Substitutions in a nanobody modelled against a Fulvivirga imtechensis phosphoribosyl transferase domain protein

The target, a phosphoribosyl transferase domain protein from Fulvivirga imtechensis, is modelled with this sequence: MEYAFPEGELKIPEKPSALIILCLGDGDSRFCPRMHFITQHLQRRGFATFIFDMLSREESKIYSFNPELAAQKLVRVTQSLAKFHDLKHLPVGYFGTSNGTAVALTAASVLKTKVSTVISCSGAPALAIDHLHLINIPVLLLAGQYNSPVVTANRQTLHNLSGSKNLAVILPGVSDLFAEGKTLEQVTDISGDWFSKNLPVKKAAKHRRLKLPA

The starting nanobody, numbered sequentially like the target and not by an antibody scheme, is: QVQLVESGGGLVQPGGSLRLSCAASGFTISDYAMGWFRQDPGKEREFVAALADIGGITAYADSVKGRFTISRDNAKNTLYLQMNNPKPEDTAVYYCARSRVIVDYYDPSFVDYWGQGTQVTVSS

Predicted starting complex, target first:
Amino acid sequence: MEYAFPEGELKIPEKPSALIILCLGDGDSRFCPRMHFITQHLQRRGFATFIFDMLSREESKIYSFNPELAAQKLVRVTQSLAKFHDLKHLPVGYFGTSNGTAVALTAASVLKTKVSTVISCSGAPALAIDHLHLINIPVLLLAGQYNSPVVTANRQTLHNLSGSKNLAVILPGVSDLFAEGKTLEQVTDISGDWFSKNLPVKKAAKHRRLKLPA
Amino acid sequence: QVQLVESGGGLVQPGGSLRLSCAASGFTISDYAMGWFRQDPGKEREFVAALADIGGITAYADSVKGRFTISRDNAKNTLYLQMNNPKPEDTAVYYCARSRVIVDYYDPSFVDYWGQGTQVTVSS
Repeated sequence: MEYAFPEGELKIPEKPSALIILCLGDGDSRFCPRMHFITQHLQRRGFATFIFDMLSREESKIYSFNPELAAQKLVRVTQSLAKFHDLKHLPVGYFGTSNGTAVALTAASVLKTKVSTVISCSGAPALAIDHLHLINIPVLLLAGQYNSPVVTANRQTLHNLSGSKNLAVILPGVSDLFAEGKTLEQVTDISGDWFSKNLPVKKAAKHRRLKLPA
Repeated sequence: QVQLVESGGGLVQPGGSLRLSCAASGFTISDYAMGWFRQDPGKEREFVAALADIGGITAYADSVKGRFTISRDNAKNTLYLQMNNPKPEDTAVYYCARSRVIVDYYDPSFVDYWGQGTQVTVSS
């Protein structure tokens, strides 16, 4: 059963085991084929996915990105989705891209145990540096080898994280993690495996019913 | 308590083969990135190979690609390094490591635990 929200896209497979919220930064779009490749893979693993752009089209024309306001929005989105019949009691994971990585980390620091894991994909986590000490959940930091600013930022982030199951992966010979073909497939497989390992498996509530559009 | 215990080192002839083992205790190896490093006397430790149980990810130093294979047996909580066609320059103490980084070059700053090491000597 699939829904579309005005601000994003929610897709719920049959008997979802967890919810992944994809927080896309500048230069990434929920309509992009490479993002659909990732969300479809996650859905085939039994994860519900909600993917959205942190600024609306109108906001992006007027405002520069504000990571604290975007994190507040992500917290509200997470709490609202947790009230859905089919998503109630599911563990939640974040997938952040670009400047959405700092938003995901900041929101996770506020939500504490409500978020089980975060993937920072080619991101700018330095904007969340003051929040990193509050994060004790597993964090995966992905970078392409030739994206030196992201590699440096991920190493700084890993140094400041306090949990024991954090991991940085630097893909050799790669600059764009979302390059079509082998690289996109590799990032997708890594991300899916990470979520499968770090989202506790919970049975979906037996008597959930989806509300269908009239 | 975390422990990493290497074994299987010894003398090997060029072109032969040797398999190193690293028995892990105190943690489950499939939950972490694991790797092999090596060290000559008086030099810094050098990256050899790493893997994680996500996406089938492995990384190898250029000097060992195609000759060495890293693997694990999760049921035995054991990491392996299969060393095929070793060369005299592969002579070193080999260390098992639990790491927070997977990269194909030396980066010990995020190694959480080291094993005691096992000597590999490739006869010249």

All structures are predicted, and every effect comes from comparing computed assessments of the interface, with nothing measured experimentally.

The first design carries D107S in CDR3 and scores below the starting nanobody. D107 forms a salt bridge with R155, on a helix of the target, whereas serine makes no persistent contact. A short, neutral side chain cannot offer arginine a countercharge, which probably accounts for the drop. The starting sequence remains the current lead.

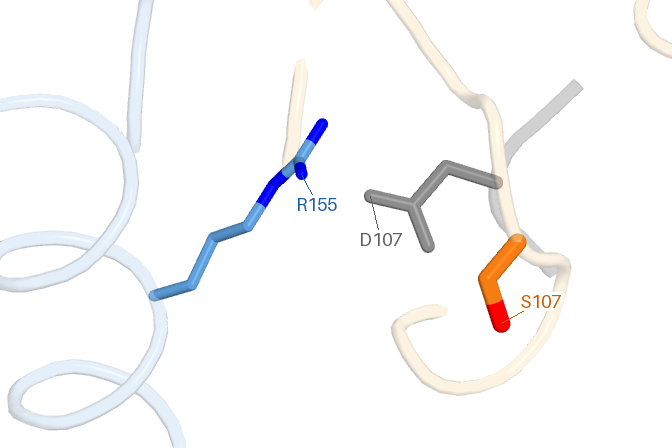
D107S is shown with target R155, with the old side chain in gray, the new one in orange and target residues in blue. Dashes in these pictures mark polar contacts in a single prediction; the text counts only contacts that most of the models share.

R98H, also in CDR3, is disfavored by the calculation. Neither arginine nor histidine holds a contact with the target, so the effect appears indirect. Nanobody Y32 trades its packing against target K165 for a hydrogen bond to the backbone of S164. In CDR3, V101 and I102 gain contacts with target I170 and L167, while in CDR2, I54 and I57 lose theirs with target L140 and V169. R98 may help set the arrangement of the loops, and it is retained.

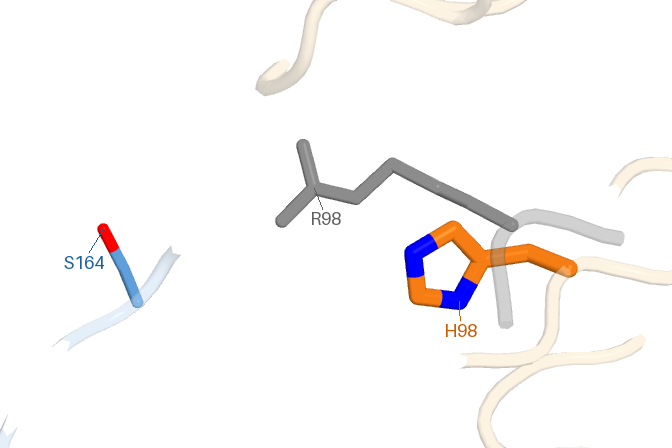
R98H is shown with target S164.

The next design combines Y32F in CDR1 with V103G and F110D in CDR3, and it scores far above the current lead. F110 lies against the target's helical residues R155, L158 and H159. Aspartate gives up this packing and forms a salt bridge with R155, while the bridge from nanobody D107 disappears, so the arginine changes partners. Y32 rests on target K165, but F32 only grazes S164 and L167. Likewise, the packing of V103 against target I170 dwindles to a slight contact of glycine with I170 and P172.

Elsewhere, nanobody I54 gains target L167 and I102 gains V169, both on strands. Removing bulk may let the loops settle against these strands while R155 stays paired, although the contribution of each substitution cannot be separated. This design becomes the current lead, with all three carried forward.

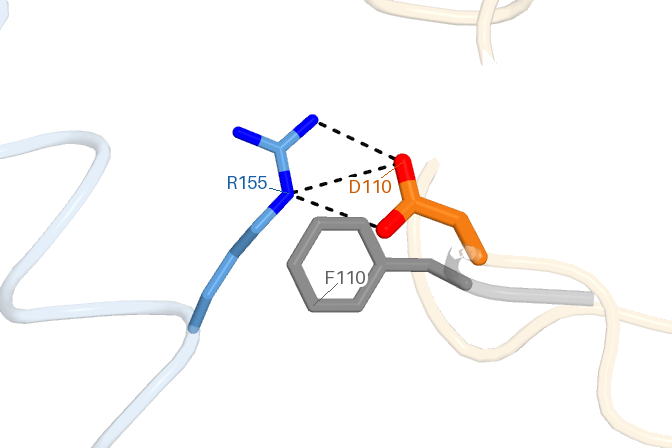
F110D is shown with target R155, with the previous nanobody laid onto the new pose.

With I102V in CDR3, the design scores about level with the current lead. Both residues form backbone-to-backbone hydrogen bonds with target A168 and I170 and pack against V169. Such strand-like pairing uses the main chain, and both side chains are β-branched and suited to an extended conformation, which may explain the tolerance. Nanobody I54 and I57 lose contact with target L167 and V169 at no evident cost. I102 is kept.

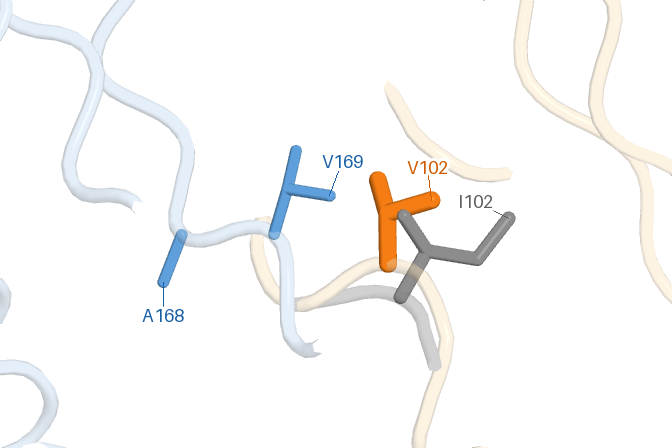
I102V is shown with target A168 and V169.

The CDR2 pair D53G and I54D is strongly disfavored. Glycine removes the salt bridge between D53 and target K197. I54 sits among target L140, L167, I190, D193 and W194, a largely hydrophobic patch, and aspartate abandons that packing while placing a negative charge near D193. Also lost are the backbone hydrogen bond from nanobody G55 to D193 and the packing of D31 and I57 against target K165 and V169, with only a contact between nanobody R100 and target N166 gained. Lost charge pairing, lost burial and repulsion could each contribute, and neither substitution is kept.

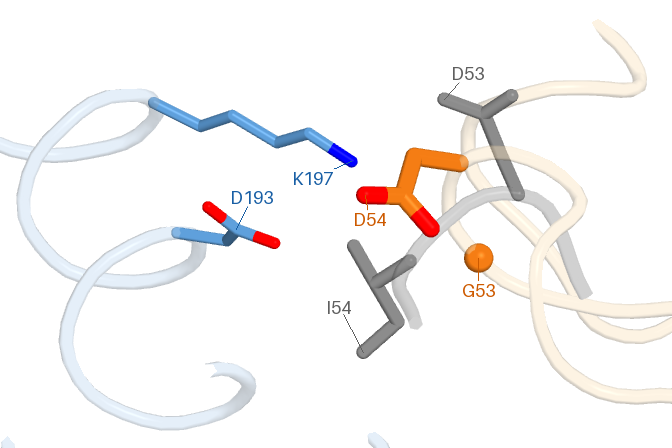
I54D and D53G are shown with target D193 and K197, with the previous nanobody laid onto the new pose.

D31Y in CDR1 scores above the current lead. In that lead, D31 packs against target K165 and forms salt bridges with both K165 and K197. Tyrosine forfeits the bridges and lies against both lysines. A lysine has a long hydrocarbon stem beneath its charge, and an aromatic ring can cover it, plausibly offering more than exposed ion pairs that compete with water. The current lead now includes Y31.

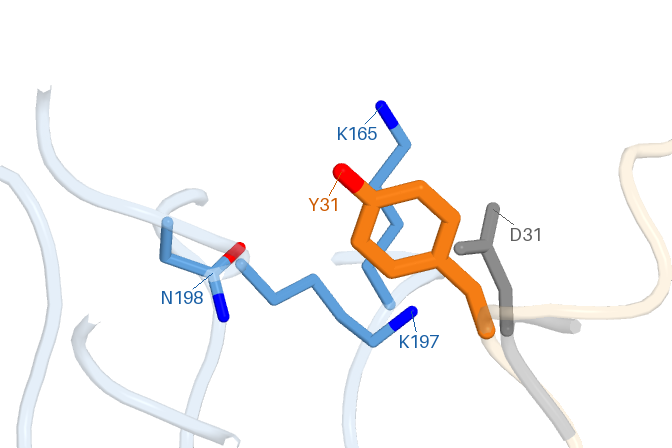
D31Y is shown with target K165, K197 and N198.

The calculation disfavors D53E in CDR2. Glutamate preserves the salt bridge with target K197 but loses the packing that aspartate makes against the same residue. Nanobody S30 also loses its backbone hydrogen bond to K197, and I54 withdraws from target L140 and L167. The extra methylene seems to maintain the ion pair at the expense of the surrounding fit, suggesting that length matters here as well as charge. D53 stays.

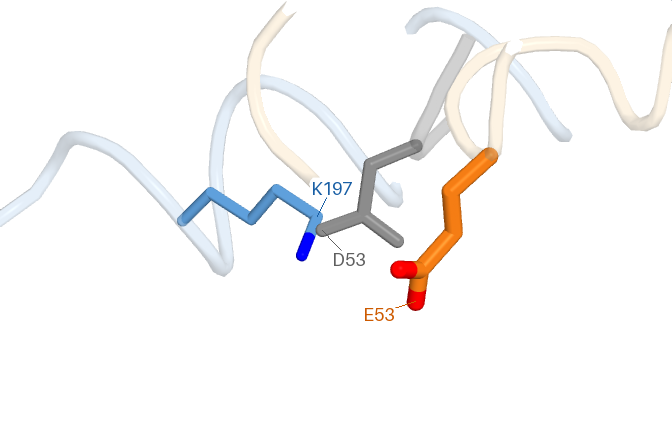
D53E is shown with target K197.

A design with A33N in CDR1 and V101E in CDR3 scores far below the current lead. The model cannot place this variant on the target with confidence, so only the earlier contacts offer clues. A33 lies at the edge of contact with target L167, and V101 lightly brushes R155, L158, L167, A168 and I170. Larger, polar side chains may be hard to accommodate in these mostly nonpolar surroundings, even with an arginine near the glutamate. Either substitution could be responsible, and both are dropped.

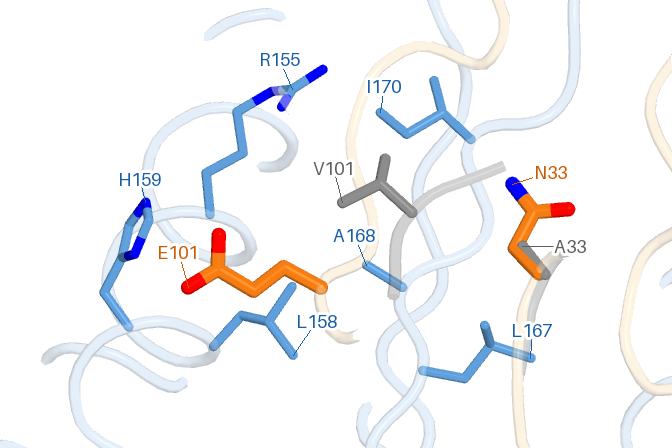
V101E and A33N are shown with target R155, L158, H159, L167, A168 and I170, with the variant laid onto the earlier design's pose.

Y31I in CDR1, together with V101I and I102V in CDR3, is strongly disfavored by the calculation. I31 keeps neither of the contacts that tyrosine makes with target K165 and K197. I101 packs more closely than valine against target R155, A168 and I170, and V102 preserves the backbone pairing and the contact with V169. Nanobody F32 and I54 pick up K165 and K197, but CDR2 loses its packing against target L140 and V169 and its hydrogen bond to D193.

Because I102V alone made little difference, suspicion falls on the other two substitutions. Isoleucine may be unable to reach the lysines from position 31, or added bulk at 101 may displace the loops. The current lead is unchanged.

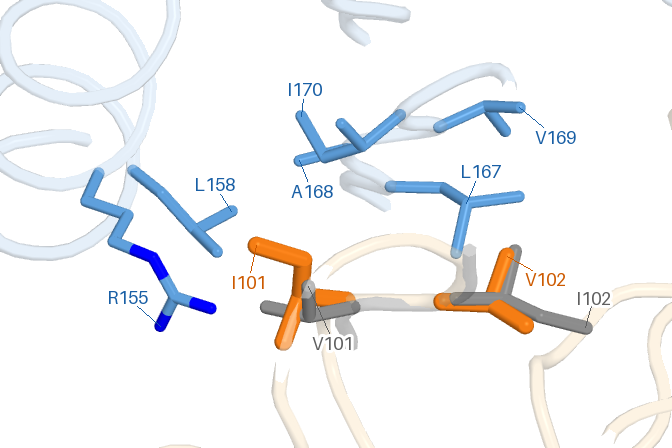
V101I and I102V are shown with target R155, L158, L167, A168, V169 and I170.

Pairing I54Y in CDR2 with D104G in CDR3 gives a design that scores above the current lead. Tyrosine retains the isoleucine's contacts with target L167, I190, D193 and W194, exchanges L140 for K197, and adds a hydrogen bond to N198. A ring tipped with a hydroxyl suits a hydrophobic patch with a polar rim. D104 only skims target I170, and glycine remains peripheral, near Q145 and I170.

Around these positions, nanobody F32 gains packing against target K165 and V101 against I170, and the backbone of Y105 forms a hydrogen bond to R155, while R100 loses target L158. Glycine may allow CDR3 to adjust, so the gain cannot be assigned to tyrosine alone. Both substitutions enter the current lead.

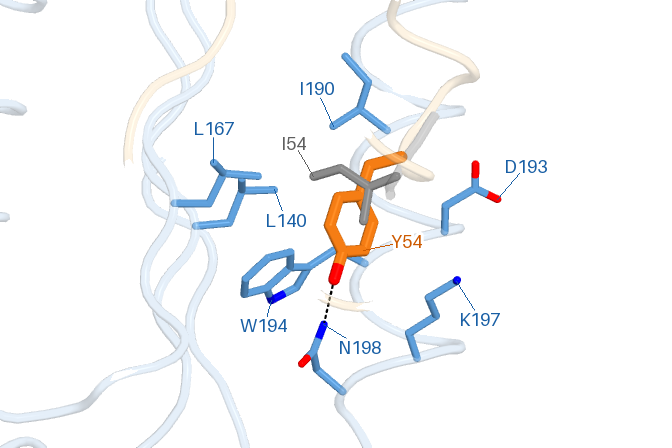
I54Y is shown with target L140, L167, I190, D193, W194, K197 and N198.

F32H in CDR1 is neither favored nor disfavored. Histidine rests against target K165 as phenylalanine does, and nanobody R100 regains its contact with target L158. A smaller, more polar ring appears sufficient beside this lysine. The current lead keeps F32.

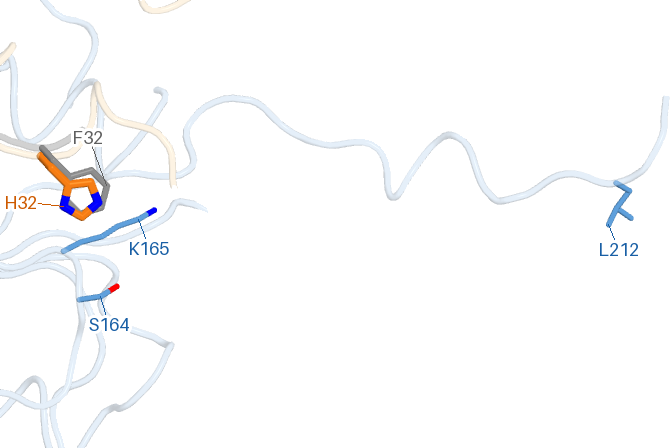
F32H is shown with target S164, K165 and L212.

Y54M in CDR2 with I102V in CDR3 scores far below the current lead. Methionine still contacts target I190, D193, W194 and K197, but it loses L167 and the hydrogen bond to N198. V102 makes the same contacts as isoleucine and was tolerated earlier, making Y54M the likelier cause. A flexible side chain without a hydroxyl seems a poor replacement for a ring that spans the patch from strand to helix. Neither substitution is adopted.

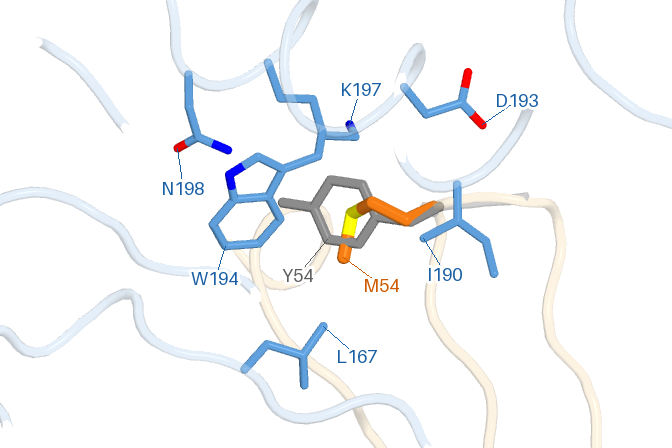
Y54M is shown with target L167, I190, D193, W194, K197 and N198.

The calculation strongly disfavors G55D in CDR2 combined with G104D in CDR3. No reliable placement on the target emerges. In the current lead, the backbone of G55 forms a hydrogen bond to target D193, so aspartate here would bring like charges together and could strain the turn. G104 has only marginal contact with target Q145 and I170, and earlier leads accommodated aspartate at that position. G55D is therefore the more suspect, although it is not isolated, and both glycines remain.

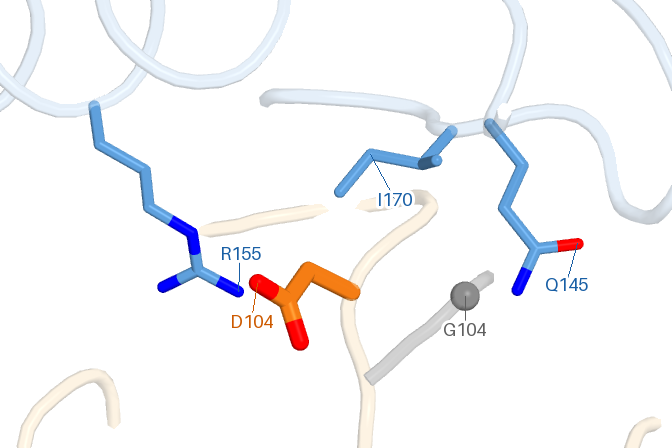
G104D is shown with target Q145, R155 and I170, with the variant laid onto the earlier design's pose.

I102V alone, now in the lead containing Y54, again scores about the same. The backbone hydrogen bonds to target A168 and I170 and the packing against V169 all persist. This supports attributing the large drop with Y54M and I102V mainly to the methionine. With no gain from valine, I102 stays.

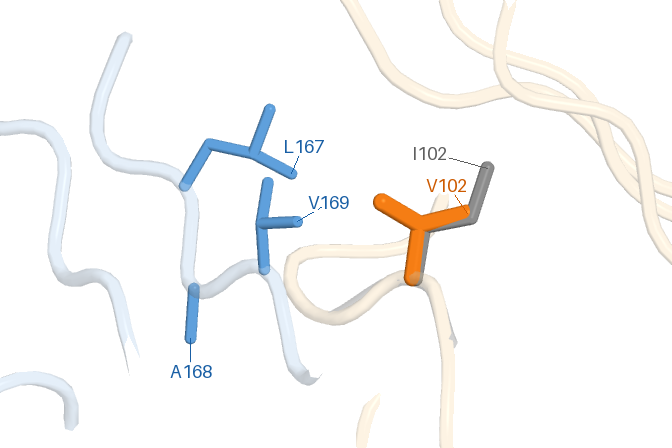
I102V is shown with target L167, A168 and V169.

A design bearing T28W and F32S in CDR1 and G55K in CDR2 scores far below the current lead. T28 has no lasting contact, whereas tryptophan reaches K211, L212 and P213 near the target's C terminus. Serine loses the packing of F32 against target K165. K55 loses the glycine's backbone hydrogen bond to target D193 and finds no stable partner, despite having the opposite charge.

Nanobody Y54 also loses its packing against target K197 and its hydrogen bond to N198, and I57 leaves V169, though R100 and I102 gain target L158 and L167. The new contacts apparently do not compensate for the disturbed CDR2. No single substitution can be blamed, and none is kept.

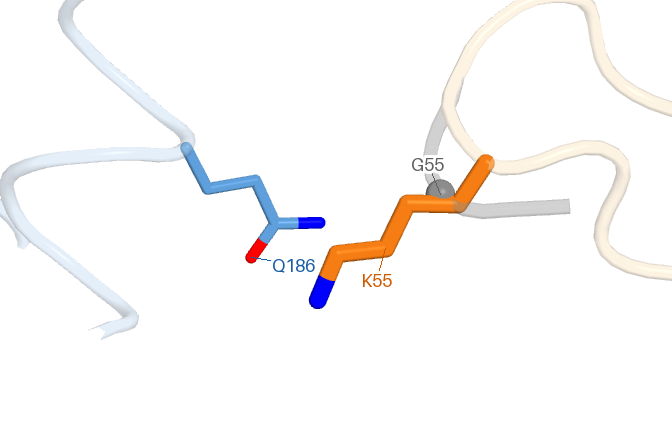
G55K is shown with target Q186, with the previous nanobody laid onto the new pose.

The best design overall carries D31Y, Y32F, I54Y, V103G, D104G and F110D. It scores far above the starting nanobody, its interface is predicted with confidence, and its sequence is: QVQLVESGGGLVQPGGSLRLSCAASGFTISYFAMGWFRQDPGKEREFVAALADYGGITAYADSVKGRFTISRDNAKNTLYLQMNNPKPEDTAVYYCARSRVIGGYYDPSDVDYWGQGTQVTVSS

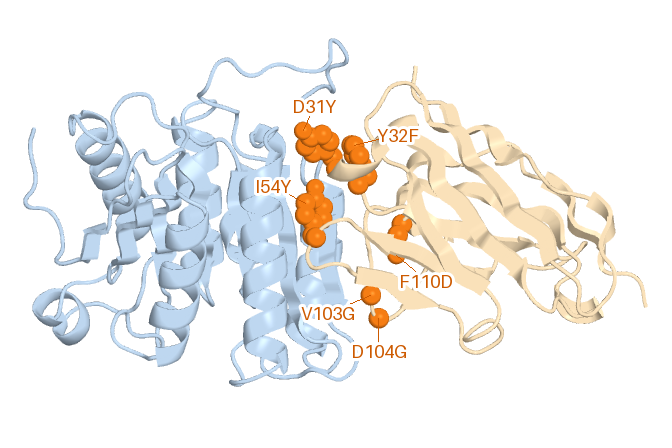
The final complex is shown with the target in pale blue, the nanobody in pale orange and the side chains that differ from the start as orange spheres.

Against this target, the predictions favor a CDR3 that pairs with the exposed strand, through the backbones of nanobody R100 and I102 with target A168 and I170. Isoleucine and valine serve equally at 102, beside a valine at 101. Target R155 is best given an acidic partner, here D110, and also bonds to the backbone of nanobody Y105. Glycines at 103 and 104 accompany gains, although neither is tested alone.

In CDR2, the predictions favor tyrosine at 54, covering target L167, I190 and W194 and reaching N198. It is flanked by a short acid at 53 for target K197 and by glycine at 55 against D193, with I57 resting on target V169 and I190. In CDR1, they favor rings beside the target's lysines: tyrosine at 31, and phenylalanine or histidine at 32.

The calculation argues against leaving target R155 unpaired, lengthening nanobody D53, replacing R98 with histidine and exchanging Y54 for methionine. Evidence from combined substitutions also cautions against an acid at 54 or 101, a charge of either sign at 55, asparagine at 33 and loss of the rings at 31 or 32.